Student: The target is a TonB-dependent receptor domain-containing protein from Vibrio.

Target sequence: GGNIYGNPDLDPETSLNKEISVLYQGDSGLDVTLTAFHNEFKDKITRVVCPDTLCTDGPNQWGADPTYRINVDEAVTQGVEATLAKPLTETIYLSSSYTFTDSEQKTGEYKGMPLQQLPKHLFNVDVTWQTTYNLESWTKVTYRGK

Starting minibinder: DRKGRRLARFLKFMLRQYLPYVDDPDDRERIEEAAAEALDYLRREGPSPRGIRAFFRFLSLARRFMRFYLFR

Predicted complex (target, then binder):
Amino acid sequence: GGNIYGNPDLDPETSLNKEISVLYQGDSGLDVTLTAFHNEFKDKITRVVCPDTLCTDGPNQWGADPTYRINVDEAVTQGVEATLAKPLTETIYLSSSYTFTDSEQKTGEYKGMPLQQLPKHLFNVDVTWQTTYNLESWTKVTYRGK
Amino acid sequence: DRKGRRLARFLKFMLRQYLPYVDDPDDRERIEEAAAEALDYLRREGPSPRGIRAFFRFLSLARRFMRFYLFR
Repeated sequence: GGNIYGNPDLDPETSLNKEISVLYQGDSGLDVTLTAFHNEFKDKITRVVCPDTLCTDGPNQWGADPTYRINVDEAVTQGVEATLAKPLTETIYLSSSYTFTDSEQKTGEYKGMPLQQLPKHLFNVDVTWQTTYNLESWTKVTYRGK
Repeated sequence: DRKGRRLARFLKFMLRQYLPYVDDPDDRERIEEAAAEALDYLRREGPSPRGIRAFFRFLSLARRFMRFYLFR
């Protein structure tokens, strides 16, 4: 036991997810996916130290202040993702992805604004080299656009 | 099965994209377990309906966790 003031409706992994995806695998070795998505994030949980006026318990026997969990935000993300993989040679493979994400905070101080750390445009490129039978090496470049 | 192995390699690329953003060990384990399940189906059955479903289940889970951790 600790002095954790729980809310039974809080679940940081709870979300509503609507997605549709297609896969194309070509004879030349080209693989492509396309995904359209709509994801809702609810019941985000964060811990804060209780102000003295809200929690009457003092520090525990190790000197730690009581904390409680609060719901902070509700948000929606939606968009499309395209991914691609293609062999360039028998041992070198190119993989790439592009994601367009539109986001919006639905509750809290920043209601109506996009998620600040989530890029609207995300682009990744990876080149993989099979250097021996059991060894792979890879290089990755990521670009995050606003 | 060539098409299954191609998709398995593709899955590893996607895992490398998403996993660095997820710093909770339990959530990383959940993503890795979904990846392992998808890899198993793809290696045994190739791009069967179950294999493809497992592949996209992995992508959906990993993408959602990455966004969750970027959101906080």

All structures and binding outcomes here are computed, and only experiments could confirm them.

The first trial changes the binder's M to Q at position 14 and Q to N at position 17. In helix 1, these rest against target T83 and N124, respectively. What happens?

Tutor: It ranks about the same, so the starting sequence remains the working design. Q14 hydrogen-bonds to T83 and N17 still meets N124, suggesting that polar replacements can preserve both contacts.

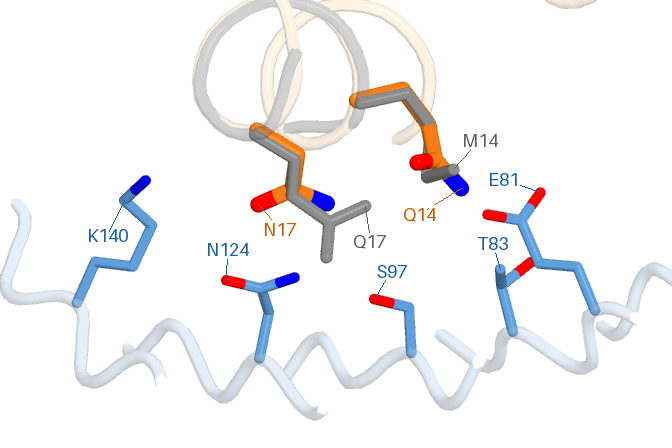
Changes at positions 14 and 17 near target T83 and N124, with old side chains gray, new ones orange and target residues blue. These views use one predicted model apiece and draw its polar contacts as dashes; only those that persist from model to model count as bonds in the text.

Student: Next, Q to N at position 17 comes with P to F at position 47, a loop residue grazing target Q25.

Tutor: The pair ranks lower. N17 hydrogen-bonds to target S97 and F47 leans on Q25, but binder I52 loses L23 and F56 loses T33. Replacing a rigid proline may disturb the neighboring helix.

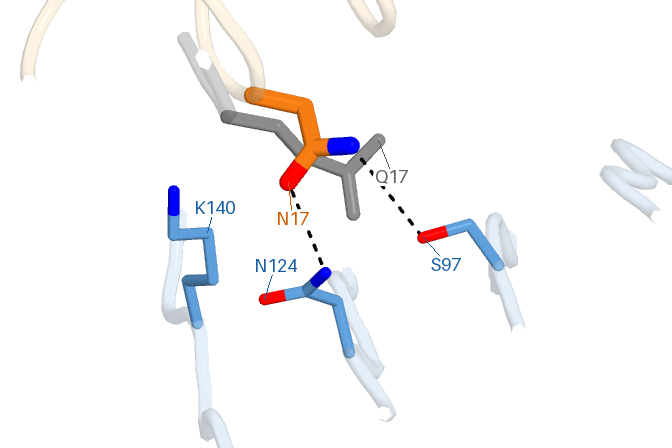
Q to N at position 17, near target S97, N124 and K140.

Student: What about R to Q at position 6, D to E at position 27 and F to V at position 65? R6 touches target G29, hydrogen-bonds to G26's backbone and forms a salt bridge with D31. D27 and F65 lie near target E13.

Tutor: This ranks far lower. Q6 makes only a backbone hydrogen bond to G29, while E27 and V65 have no lasting contacts. The lost salt bridge may contribute, though three changes share the result.

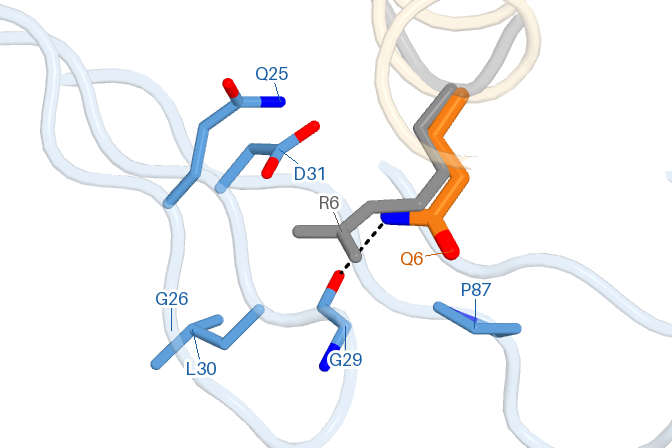
R to Q at position 6, near target G26, G29 and D31.

Student: Now take L to I at position 7, F to W at position 13 and F to P at position 68. L7 touches target L23, F13 covers S95 through S97 and D126, and F68 meets F41.

Tutor: The variant ranks far lower, with no reliable placement on the target. Proline could disrupt helix 3, but there are no trustworthy contacts to separate the causes.

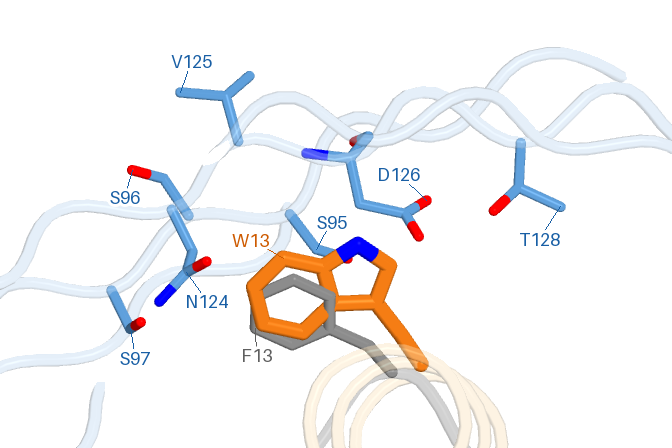
F to W at position 13, overlaid on the earlier pose near target S95, S97 and D126.

Student: Suppose Q to N at position 17 accompanies F to S at position 56, where helix 3 lies against target S21, L23 and T33?

Tutor: That ranks lower. N17 reaches target K140 with a hydrogen bond, but S56 makes no stable contact. Serine is probably too small and polar to replace the ring on these strands.

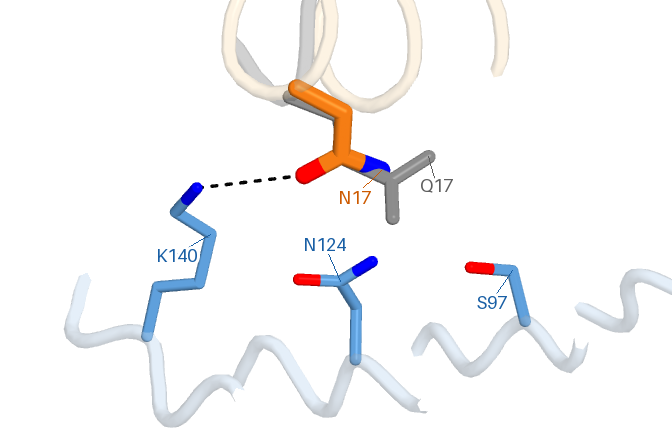
Q to N at position 17, beside target S97, N124 and K140.

Student: Another trial combines Q to N at position 17, D to H at position 27 and F to K at position 71. D27 sits near the like-charged target E13, and F71 touches K44, D73, A75 and L115.

Tutor: The ranking hardly moves, and the working design stays. N17 hydrogen-bonds to target S97 and K140, H27 skims D11 and P12, and K71 has no steady partner. Either the ring is dispensable or gains elsewhere offset its loss.

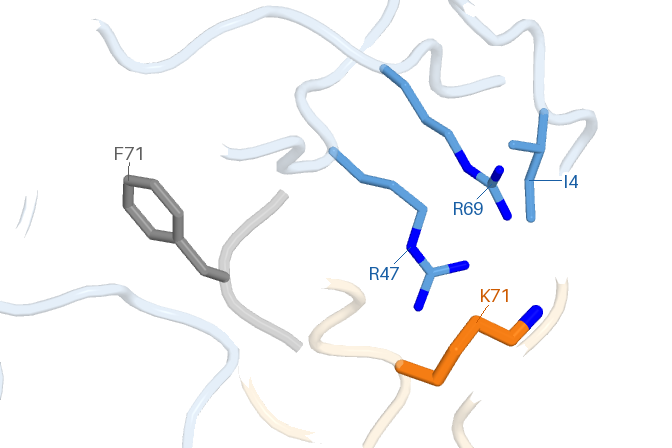
F to K at position 71, with the old binder overlaid on the new pose, near target I4, R47 and R69.

Student: How about R to L at position 9 and R to G at position 16? R9 rests on target Y93, while R16 pairs with D126, hydrogen-bonds to T128 and touches W138.

Tutor: Together they rank lower. L9 keeps Y93, but G16 offers only a backbone hydrogen bond to K140. Glycine removes the salt bridge and may loosen the helix, making it the likelier cause.

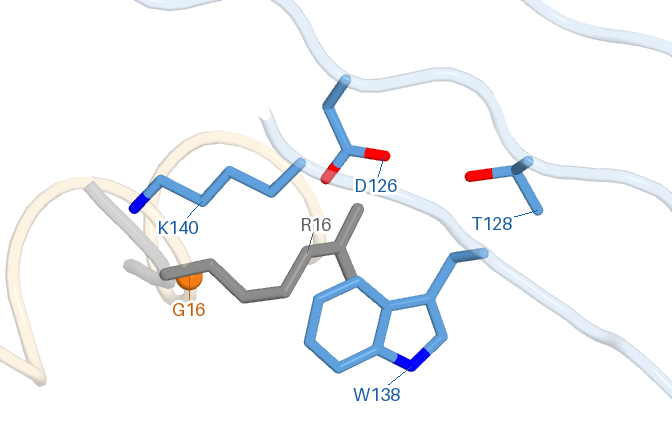
R to G at position 16, near target D126, T128, W138 and K140.

Student: Then come R to Y at position 6, F to A at position 56 and R to L at position 63. R6 pairs with target D31, F56 covers L23, and R63 forms salt bridges with E19 and E81.

Tutor: They rank far lower, and the binding pose is uncertain. Removing a large hydrophobic side chain and two charged anchors at once plausibly leaves too little to position the binder.

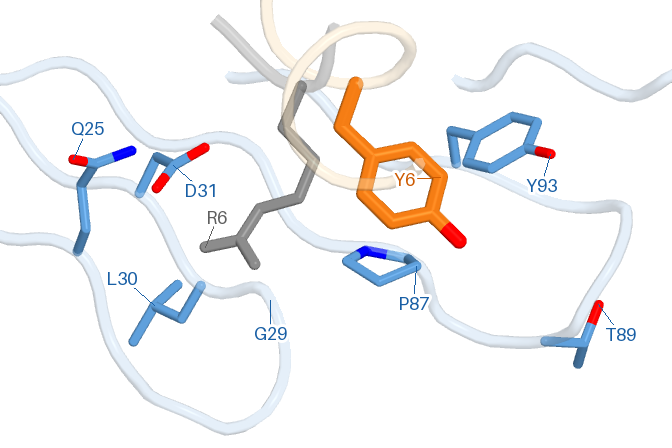
R to Y at position 6, near target G29, D31 and Y93.

Student: And K to I at position 3 with R to Q at position 30? K3 contacts target Q25, including through a backbone hydrogen bond, and R30 brushes E13.

Tutor: The result ranks far lower. I3 only grazes Q25, and Q30 has no persistent contact. Both changes remove positive charge, which may matter near acidic target residues, but these small contact losses hardly explain the drop.

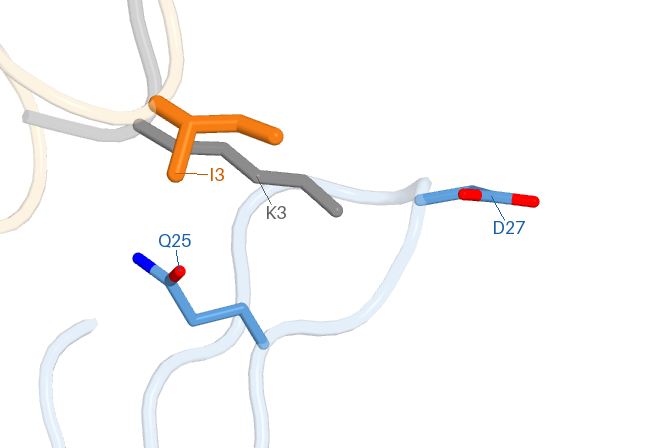
K to I at position 3, near target Q25 and D27.

Student: What follows from F to M at position 10 and R to Q at position 64? F10 lies on target T83, L84 and A85, and R64 on target N17 and N39.

Tutor: This ranks far higher and becomes the working design. The binder shifts, with M10 adding target D31 and T33, Q64 touching N39 and F41, and Q17 hydrogen-bonding to K140. Flexible methionine may fit the strands better than a rigid ring, although neither change is tested alone.

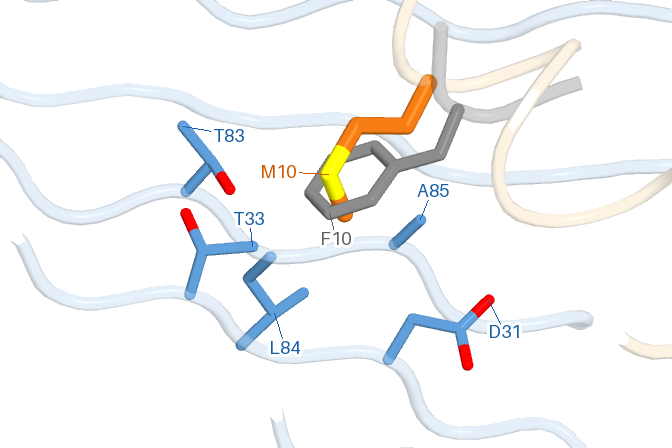
F to M at position 10, against target D31, T33, T83, L84 and A85.

Student: From there, consider I to V at position 52, which touches target L23, and F to L at position 65, which skims E13.

Tutor: The rank is essentially unchanged, so neither is kept. The pose shifts, V52 retains L23, and L65 makes no regular contact. Smaller hydrophobic residues seem tolerated here.

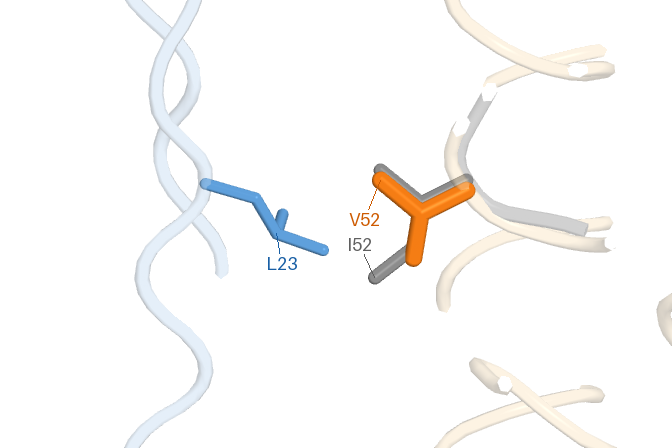
I to V at position 52, beside target L23.

Student: Next are F to W at position 13, F to Q at position 68 and L to F at position 70. F13 covers target S95 through S97, N124 and D126, F68 now meets K44, and L70 touches Q117 and L118.

Tutor: This combination ranks lower. W13 adds a hydrogen bond to D126 and F70 keeps its partners, but Q68 only brushes the K44 region. Binder residues 10, 14 and 17 each lose a contact, perhaps because the larger ring displaces helix 1.

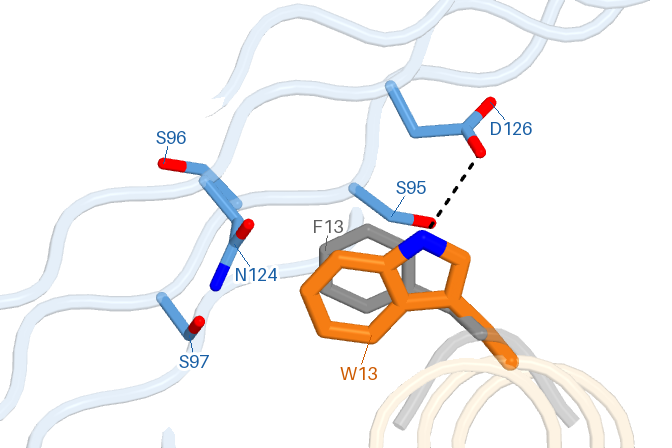
F to W at position 13, over target S95, S96, S97, N124 and D126.

Student: What of R to K at position 6, which contacts target G26, G29 and D31, and Y to D at position 21, which rests on R144?

Tutor: It ranks lower, even though K6 keeps the D31 salt bridge and D21 forms one with R144. The G26 and G29 contacts disappear, as does binder Q17's hydrogen bond to K140. Charge pairing apparently cannot compensate for the lost fit.

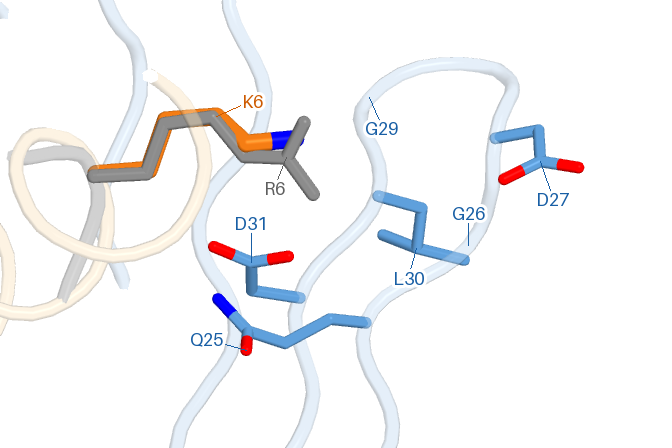
R to K at position 6, near target G26, G29 and D31.

Student: Now Q to N at position 17 joins R to I at position 67 and F to A at position 71. Q17 contacts target N124 and K140, R67 touches L118, and F71 no longer has a steady partner.

Tutor: These rank higher, and all three enter the working design. In a shifted pose, N17 hydrogen-bonds to target S97 and K140, I67 nestles against F37, T77 and L118, and A71 meets L115 and L118. Compact nonpolar side chains probably suit that hydrophobic patch, though the credit is shared.

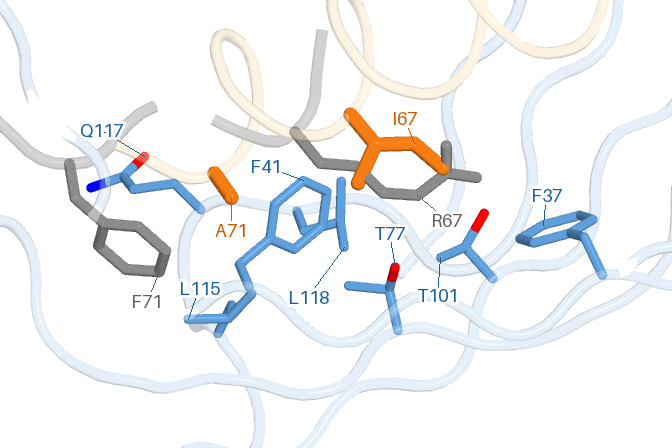
R to I at position 67 and F to A at position 71, near target F37, T77, L115 and L118.

Student: How does R to L at position 6 fare with R to L at position 9? R6 still engages target G26, G29 and D31, and R9 touches Y93.

Tutor: They rank about level and are not adopted. L6 spreads across target G29 through D31, A85, P87 and Y93, while L9 keeps Y93. Broader packing seems able to replace the salt bridge.

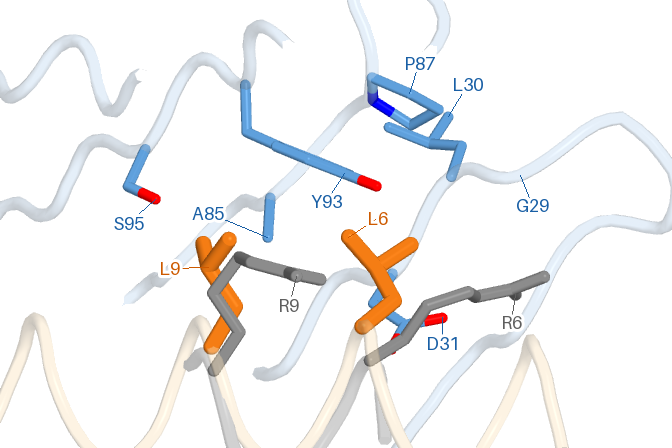
R to L at positions 6 and 9, near target L30, D31, A85, P87 and Y93.

Student: Consider D to W at position 26, which grazes target R47, and A to T at position 71, beside L115 and L118.

Tutor: The ranking is similar, leaving the working design in place. W26 finds no stable partner, and T71 adds hydrogen bonds to target K44 and T46. Binder F55 and S60 each lose a contact, possibly cancelling that gain.

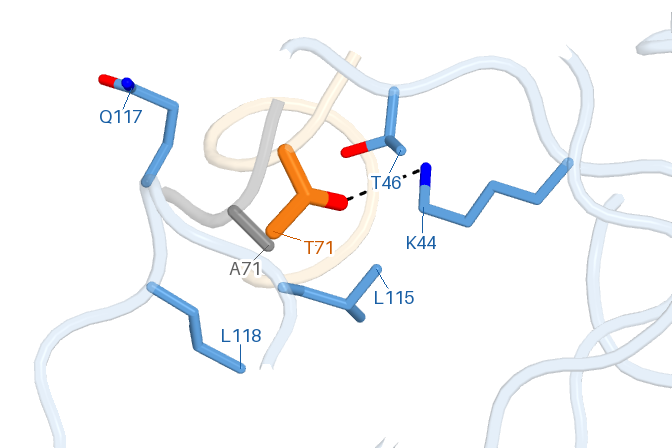
A to T at position 71, near target K44, T46, L115 and L118.

Student: What about Y to K at position 18, which hydrogen-bonds to target E81, and Q to L at position 64, which touches target N17 and N39?

Tutor: Again the rank holds, and neither is kept. K18 forms a salt bridge with E81 and L64 adds F41, but binder N17 and S60 each lose a hydrogen bond. This looks like an even trade.

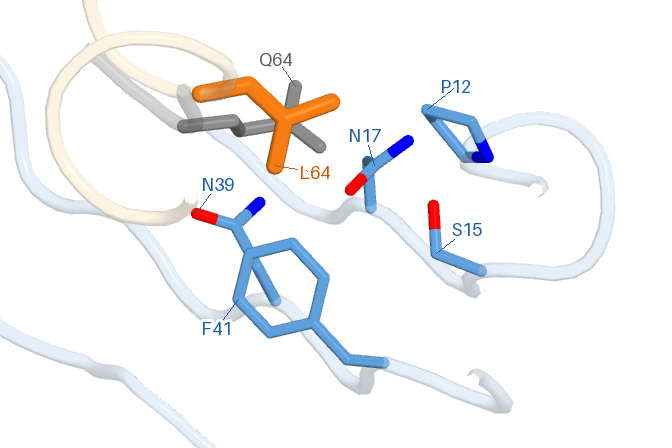
Q to L at position 64, near target N17, N39 and F41.

Student: Which design is best overall?

Tutor: The one carrying M10, N17, Q64, I67 and A71 ranks far higher than the start and has a confidently predicted interface: DRKGRRLARMLKFMLRNYLPYVDDPDDRERIEEAAAEALDYLRREGPSPRGIRAFFRFLSLARQFMIFYLAR

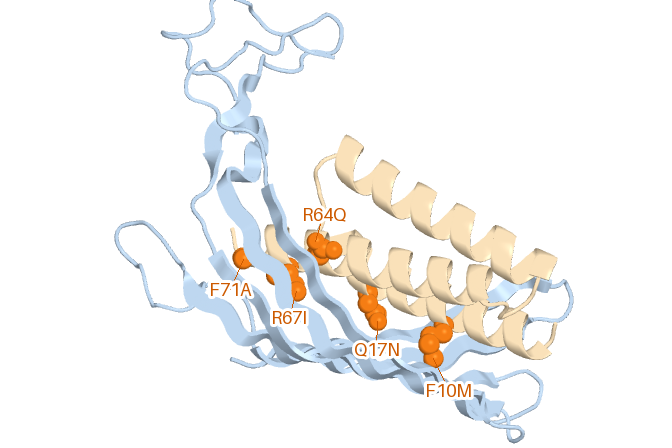
The final complex, with the target pale blue, the binder pale orange and changed side chains as orange spheres.

Student: What does this target want from a binder?

Tutor: The predictions favor two helices lying across its strands. Helix 1 uses methionine at position 10 against target T83 and L84, phenylalanine at 13 over S95 through S97, and a small amide at 17 between S97 and K140. Helix 3 uses phenylalanine at 56 on L23, with compact side chains at 67 and 71 around L118. Binder R16 and R63 complement target D126, E19 and E81, while position 6 needs either arginine's polar contacts or leucine's packing.

Most changes are tested in groups, so the cautions are tentative. The predictions argue against shrinking F56, enlarging F13, putting glycine at 16 or proline at 68, and replacing K3 and R30 together. An extra hydrogen bond or salt bridge seems to offer little when the surrounding fit suffers.